Biochemist: Which surface does this minibinder cover on its target, the oligo-beta-mannoside-specific EIIB component of the Bacillus subtilis PTS system?

The target is: MKKILLACSSGMSTSLLVTKMKEYAQSIGEEAEIWAVGQDKAKEDMRKADAVLIGPQMSFLKSELQKEADQYNIQVEVIDMMAYGMADGKKAYEQALSLMVNQ

The starting binder is: SLEEIEEELFEIWQAKSNYYVEKIQDIADSDDYDSEEGKERIDRLIDEFDEVIEIFRRLFALLRELMQ

Structure prediction before any mutation:
Amino acid sequence: MKKILLACSSGMSTSLLVTKMKEYAQSIGEEAEIWAVGQDKAKEDMRKADAVLIGPQMSFLKSELQKEADQYNIQVEVIDMMAYGMADGKKAYEQALSLMVNQ
Amino acid sequence: SLEEIEEELFEIWQAKSNYYVEKIQDIADSDDYDSEEGKERIDRLIDEFDEVIEIFRRLFALLRELMQ
């Protein structure tokens, strides 16, 4: 089971994308646990994840979050801007998978 | 055409998102990052960015419906 954490400042913007990502994973027969948290819980929750995506409004925290994620051998990346704006679940899900392959 | 409108919206979205990301990053890279004033400025910019995101998500959803 793939475990993907999204970290964002706003639950509403990220909730739609999480829903779209879950829909895409289900459509291709993949089991994935996908959830979103705010800035305060991201460091706590990332140890449970295989990859971390962050919303573009939190991109300034990428280096800080990656330092924490390095302890768990997890990659952190800012969600592709076009995928975030369009709520493109396929592109965001594939981006998360690409972070797992590089480990 | 709807395709031309979509292309223009992509360009505007890219410009707006880059504006907010760059402006927030500039504060975060500055001496103001650790100050209460700097944190408040970042929070306000994040709130503005969230509003822009919601607008563009509605516009893109509407365009997809019209282009069916």

Structural biologist: Its two helices cover a largely hydrophobic stretch of the target from Met81 to Ala87, along with Ser13, the Pro56–Gln57 loop and Phe60. All structures and binding outcomes here are computer predictions, not measurements.

Biochemist: Is a candidate with binder tryptophan 13 to tyrosine and glutamine 14 to glutamate stronger than the start?

Structural biologist: No, it is predicted to be equivalent, so the start remains the current lead. Like tryptophan, tyrosine rests against target Met81, Met82 and Gly85 and hydrogen-bonds to the Met81 backbone. It adds a bond to the Gly85 backbone, without evident benefit. The glutamate only grazes the target.

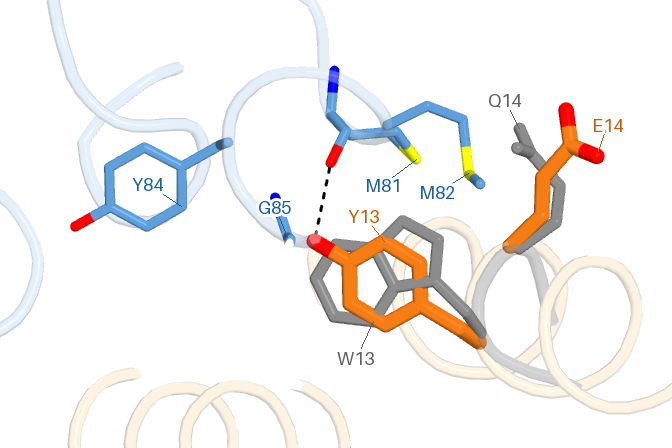
Tryptophan 13 to tyrosine and glutamine 14 to glutamate, old side chains gray and new orange, with target Met81, Met82 and Gly85 in blue. The close-ups each come from a single predicted structure, whose polar contacts are dashed; the text follows the consensus of the predictions, so the two can differ.

Biochemist: Should I expect glutamate 6 to arginine with arginine 57 to glutamine to boost binding?

Structural biologist: No, expect no change, and the lead stands. Binder position 6 makes no lasting contact. Glutamine keeps arginine's hydrogen bonds to the backbone of target Ser13 and Tyr84, while its packing shifts from Ala87 to Ser13, Leu16 and Gly85.

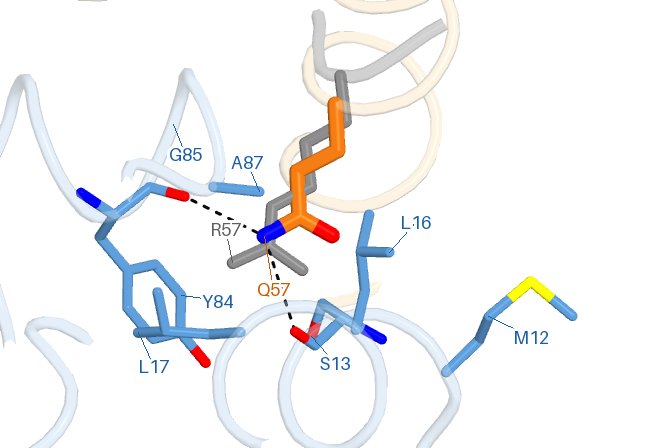
Arginine 57 to glutamine, with target Ser13, Leu16, Tyr84 and Gly85.

Biochemist: Would you expect combining glutamate 6 to arginine, tryptophan 13 to tyrosine, glutamate 51 to arginine and arginine 57 to glutamine to destabilise the complex?

Structural biologist: No, it is predicted to be slightly stabilised, and this becomes the current lead. Binder Tyr13 and Gln57 bond to the target backbone as just described, while neither new arginine holds a contact. No single swap can take the credit.

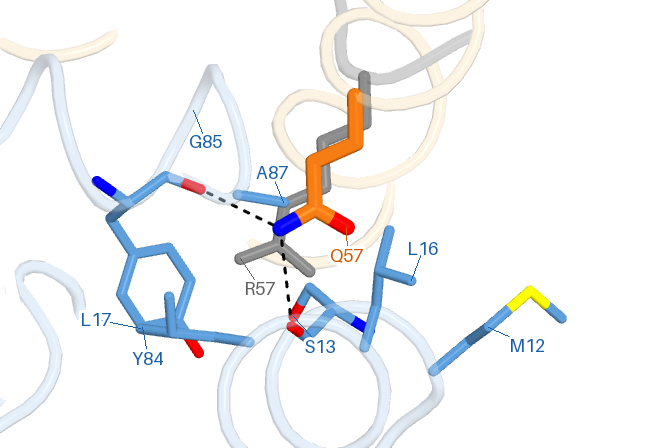
Arginine 57 to glutamine in the combined candidate, with target Met12, Ser13 and Tyr84.

Biochemist: Is phenylalanine 49 to serine harmful or helpful to the complex?

Structural biologist: Harmful, in the prediction, so phenylalanine stays. Its ring lies against target Pro56 and Gln57, whereas serine reaches only the latter, and binder Asp50 loses its hydrogen bond to that glutamine. The ring probably both covers the proline and steadies the neighbouring polar contact.

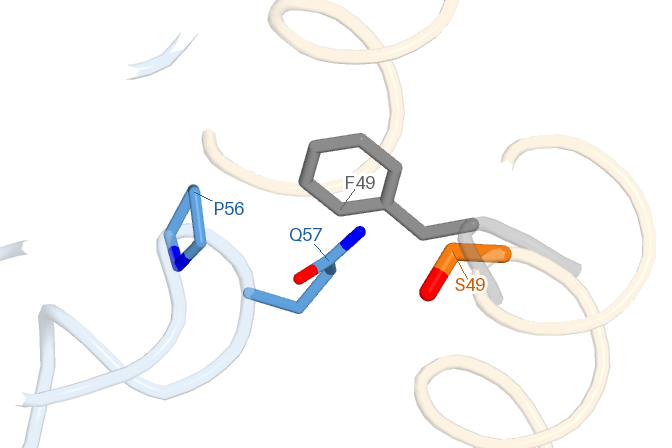
Phenylalanine 49 to serine, with target Pro56 and Gln57.

Biochemist: Does aspartate 50 to lysine bring about stronger binding than the current lead's?

Structural biologist: No, predicted binding weakens greatly, and the swap is dropped. Aspartate accepts hydrogen bonds from target Ser9 and Gln57. Lysine, longer and positively charged, cannot accept them, which may be the cause, but this candidate cannot be placed reliably on the target.

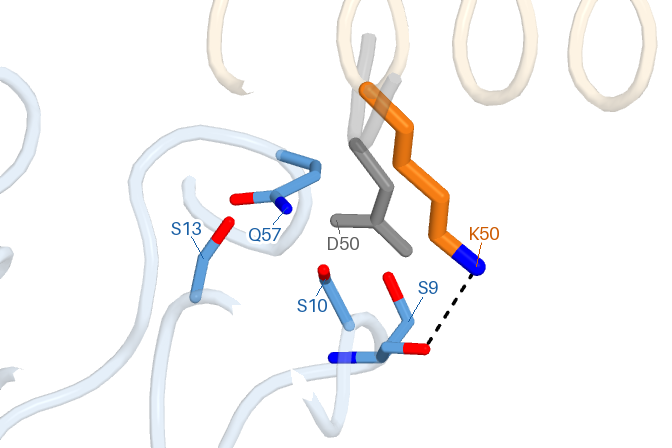
Aspartate 50 to lysine, with target Ser9, Ser10, Ser13 and Gln57.

Biochemist: Is the candidate with binder glutamine 57 to leucine stronger?

Structural biologist: No, it is computed to be equivalent, and glutamine remains. Leucine gives up the backbone hydrogen bonds but nestles against target Ser13, Gly85, Met86 and Ala87. Hydrophobic packing may make up for the lost bonds.

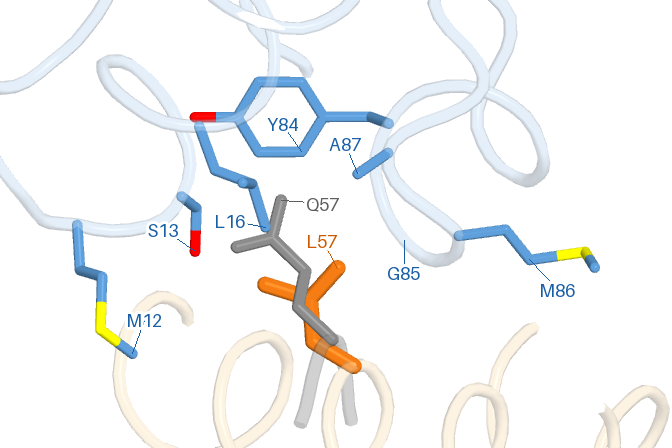
Glutamine 57 to leucine, with target Ser13, Gly85, Met86 and Ala87.

Biochemist: Should I expect a boost from serine 17 to phenylalanine, glutamine 25 to isoleucine, glutamate 54 to valine and glutamine 57 to serine?

Structural biologist: No, expect a steep decline, leaving the lead unchanged. In the lead, Ser17 touches target Met81, Gln25 touches target Phe60, and the other two bond to the target backbone. Phenylalanine might crowd the methionine, but with four swaps and no trustworthy arrangement, the cause is unresolved.

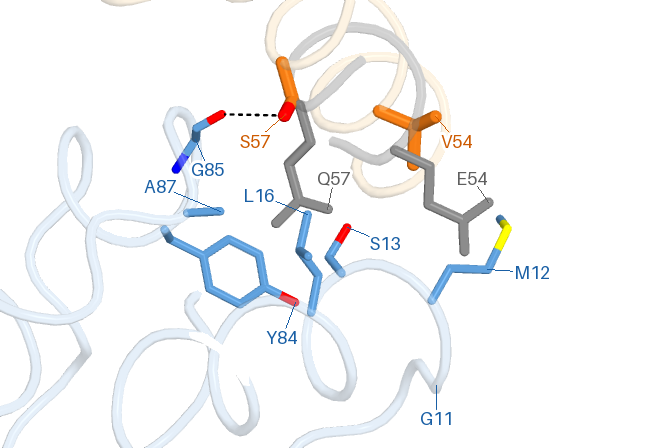
Glutamine 57 to serine and glutamate 54 to valine, with target Met12, Ser13 and Tyr84.

Biochemist: Would isoleucine 46 to serine with aspartate 50 to threonine destabilise the complex?

Structural biologist: Yes, that is the prediction, so neither is kept. Isoleucine's packing against target Gln57 and Phe60 disappears. The new serine bonds to target Ser9 and the threonine to target Gln57, so retaining those partners seems insufficient. The missing hydrophobic bulk or the missing carboxylate could be responsible.

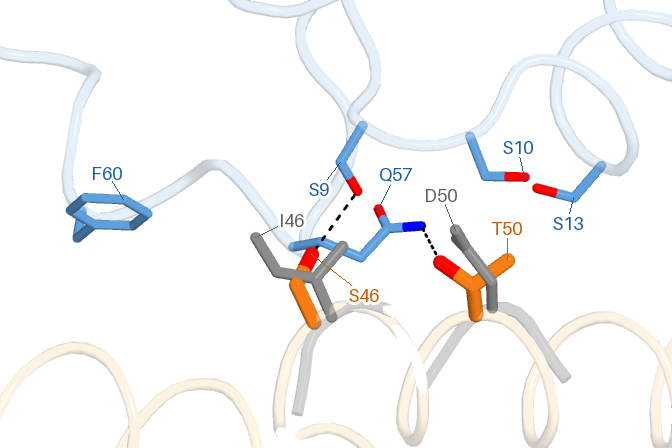
Aspartate 50 to threonine and isoleucine 46 to serine, with target Ser9, Gln57 and Phe60.

Biochemist: Is leucine 59 to methionine harmful or helpful?

Structural biologist: Neither; it is modelled as roughly neutral, and leucine stays. Neither side chain engages the target from this spot on the second helix.

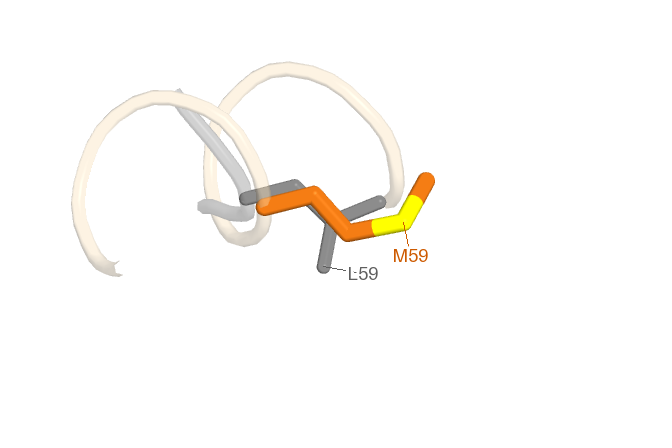
Leucine 59 to methionine, with no target residue near enough to show.

Biochemist: Does phenylalanine 10 to alanine bring about stronger binding?

Structural biologist: Yes, stronger binding is predicted, making this the current lead. The ring on the first helix leans on target Met82 and Met86, which alanine hardly reaches, while binder Gln14 now meets that Met82. Removing bulk may let the helix settle, though the contacts alone do not explain the gain.

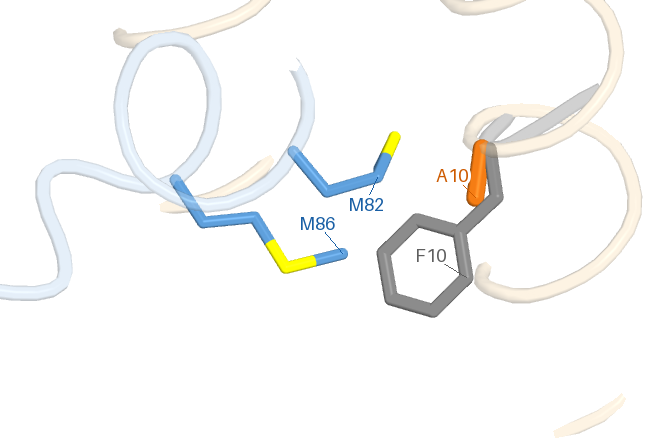
Phenylalanine 10 to alanine, with target Met82 and Met86.

Biochemist: Is the candidate with glutamate 54 to phenylalanine and glutamine 57 to threonine a stronger binder?

Structural biologist: No, it is predicted to be equivalent and is set aside. Phenylalanine covers target Met12, which glutamate only brushes in this lead. Threonine bonds to the target backbone at Gly85 instead of Ser13 and Tyr84. Gains and losses may cancel.

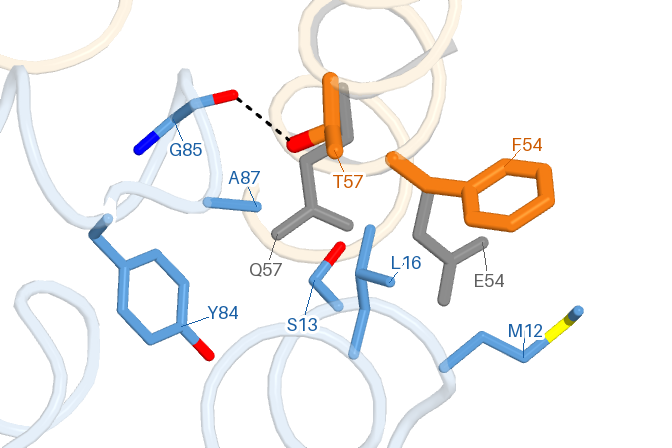
Glutamine 57 to threonine and glutamate 54 to phenylalanine, with target Met12, Ser13 and Gly85.

Biochemist: Should I expect tyrosine 13 to tryptophan, glutamate 22 to aspartate, isoleucine 46 to valine and leucine 62 to arginine to boost binding?

Structural biologist: No, expect no change; the lead holds. Tryptophan keeps the aromatic packing but loses the bond to target Gly85. Valine still touches target Gln57, though no longer Phe60. Binder positions 22 and 62 stay clear of the interface.

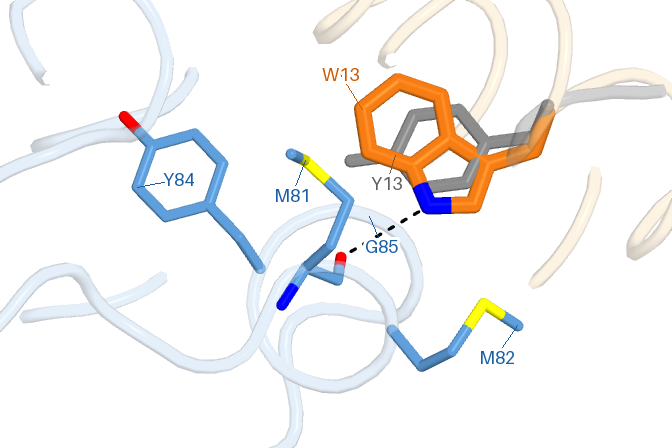
Tyrosine 13 to tryptophan, with target Met81, Met82 and Gly85.

Biochemist: Would you expect phenylalanine 49 to tyrosine with phenylalanine 56 to serine to destabilise the complex?

Structural biologist: No, the modelled complex is stabilised, and both swaps enter the current lead. Tyrosine preserves the ring's contact with target Pro56 and Gln57. Serine hydrogen-bonds to the backbone of target Gly85, which the old phenylalanine only skims, and binder Gln57 gains a backbone-to-backbone bond with that glycine. A small side chain plausibly allows a closer approach, but neither swap appears alone.

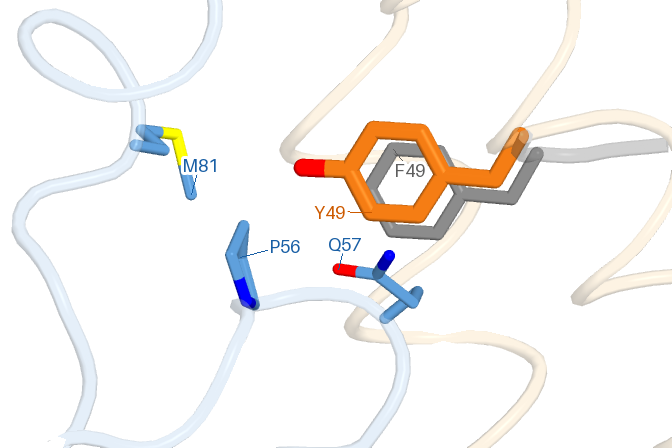
Phenylalanine 49 to tyrosine, with target Pro56, Gln57 and Met81.

Biochemist: Is glutamine 14 to tryptophan harmful or helpful?

Structural biologist: Neither, by prediction, so glutamine is retained. Both touch target Met82, and the large ring finds no additional partner.

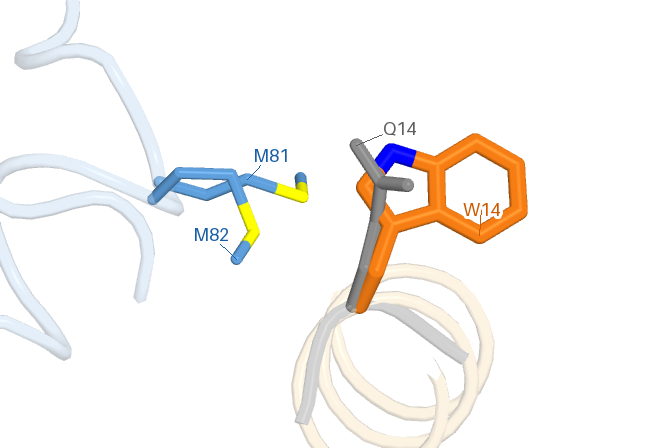
Glutamine 14 to tryptophan, with target Met81 and Met82.

Biochemist: Do tyrosine 13 to tryptophan, valine 21 to isoleucine, tyrosine 33 to glycine and serine 56 to histidine bring about stronger binding?

Structural biologist: No, computed binding weakens, and none carries forward. Isoleucine reaches target Pro56, but binder positions 13 and 56 lose their bonds to target Gly85, as does the backbone of binder Gln57. Glycine also removes the binder loop's contact with target Phe60. Losses at either patch could matter.

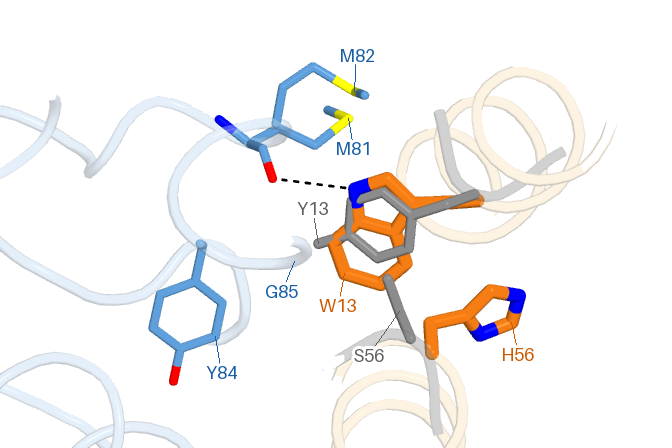
Tyrosine 13 to tryptophan and serine 56 to histidine, with target Met81, Tyr84 and Gly85.

Biochemist: Is the glutamine 14 to leucine candidate a stronger binder?

Structural biologist: No, it is predicted to match the lead, which stays. Leucine touches target Met81 as well as Met82, yet extra hydrophobic contact here apparently adds little.

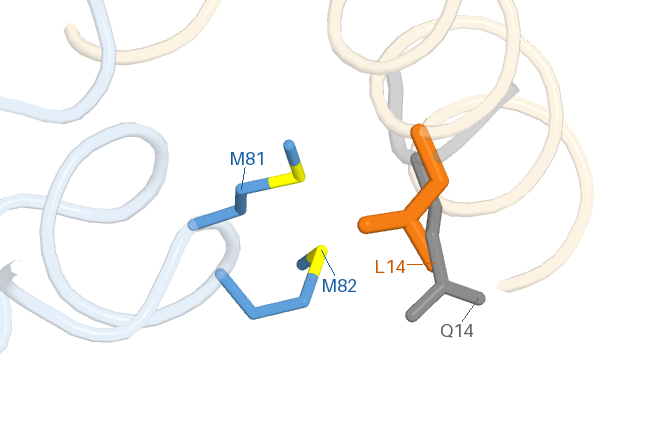
Glutamine 14 to leucine, with target Met81 and Met82.

Biochemist: Should I expect valine 21 to isoleucine to boost binding?

Structural biologist: No, expect much the same, so valine remains. The longer side chain settles against target Pro56, while binder Ser17 loses touch with target Met81, perhaps an even trade.

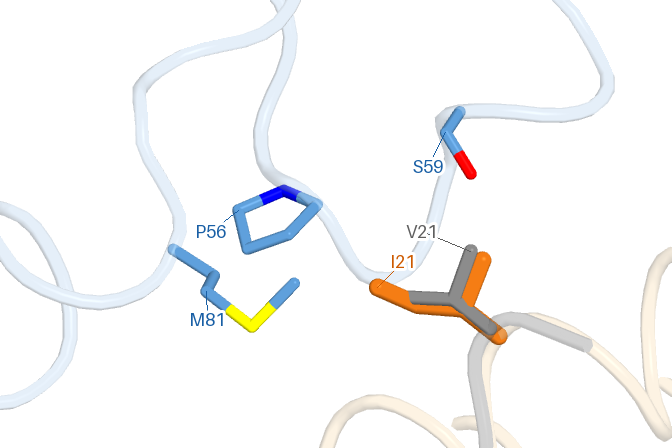
Valine 21 to isoleucine, with target Pro56, Ser59 and Met81.

Biochemist: Would isoleucine 24 to valine, aspartate 50 to glutamine, isoleucine 53 to glycine and arginine 64 to tryptophan destabilise the complex?

Structural biologist: Yes, severe destabilisation is predicted, and the lead is kept. Its Ile24 and Ile53 rest on target Phe60 and Tyr84 respectively. The aspartate bonds to target Ser9 and Gln57, and the arginine to the target's Met86 backbone, despite the like charge of nearby Lys20. Glycine may also loosen the helix, but no dependable arrangement emerges, and blame cannot be assigned.

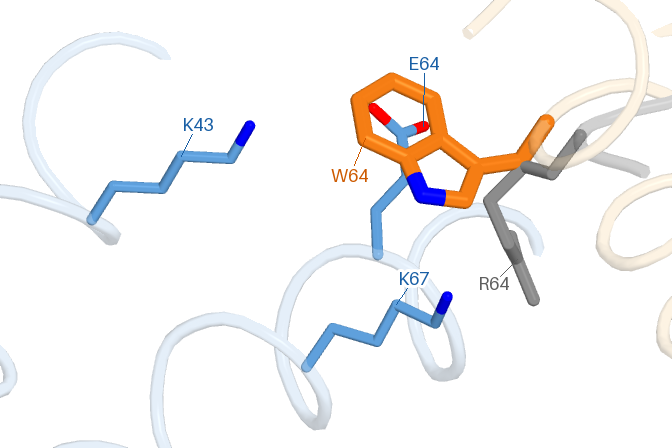
Arginine 64 to tryptophan, the old binder overlaid on the new pose, with target Lys43, Glu64 and Lys67.

Biochemist: Which design is best overall?

Structural biologist: The current lead, predicted to bind far better than the start, carries Arg6, Ala10, Tyr13, Tyr49, Arg51, Ser56 and Gln57.

Its sequence is: SLEEIREELAEIYQAKSNYYVEKIQDIADSDDYDSEEGKERIDRLIDEYDRVIEISQRLFALLRELMQ

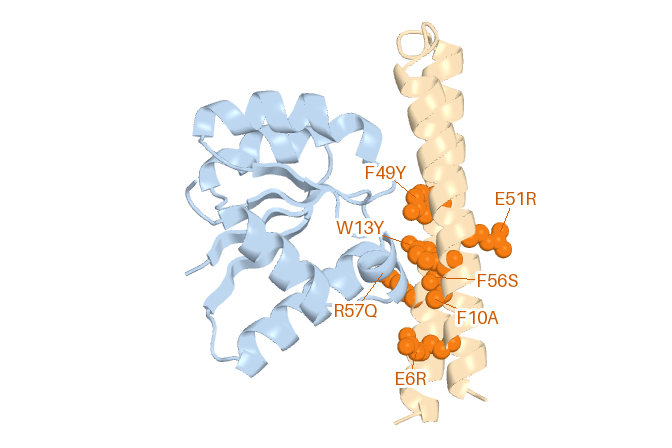
The final complex, target pale blue and binder pale orange, with side chains that differ from the start as orange spheres.

Biochemist: What does this target want from a binder?

Structural biologist: The predictions favor hydrophobic cover combined with hydrogen bonds to exposed backbone. Around target Met81 to Ala87, that means an aromatic residue at binder position 13 and alanine over phenylalanine at 10. Binder Ser56 suits target Gly85, though its benefit is seen only alongside Tyr49. Binder position 57 tolerates arginine, glutamine or leucine.

At the target's Pro56–Gln57 loop, they favor an aromatic ring at binder position 49 and aspartate at 50, with isoleucine or valine at 46. Binder Ile24, Gln25, Ala28, Tyr33 and Ile42 surround target Phe60, and binder Ile53 covers target Tyr84, although their individual worth is untested.

Extra bulk at binder positions 14 and 21 brings no predicted gain. Above all, the predictions argue against trading the ring at 49 for a small polar residue, and against replacing Asp50, especially with lysine: every candidate lacking that aspartate fares worse.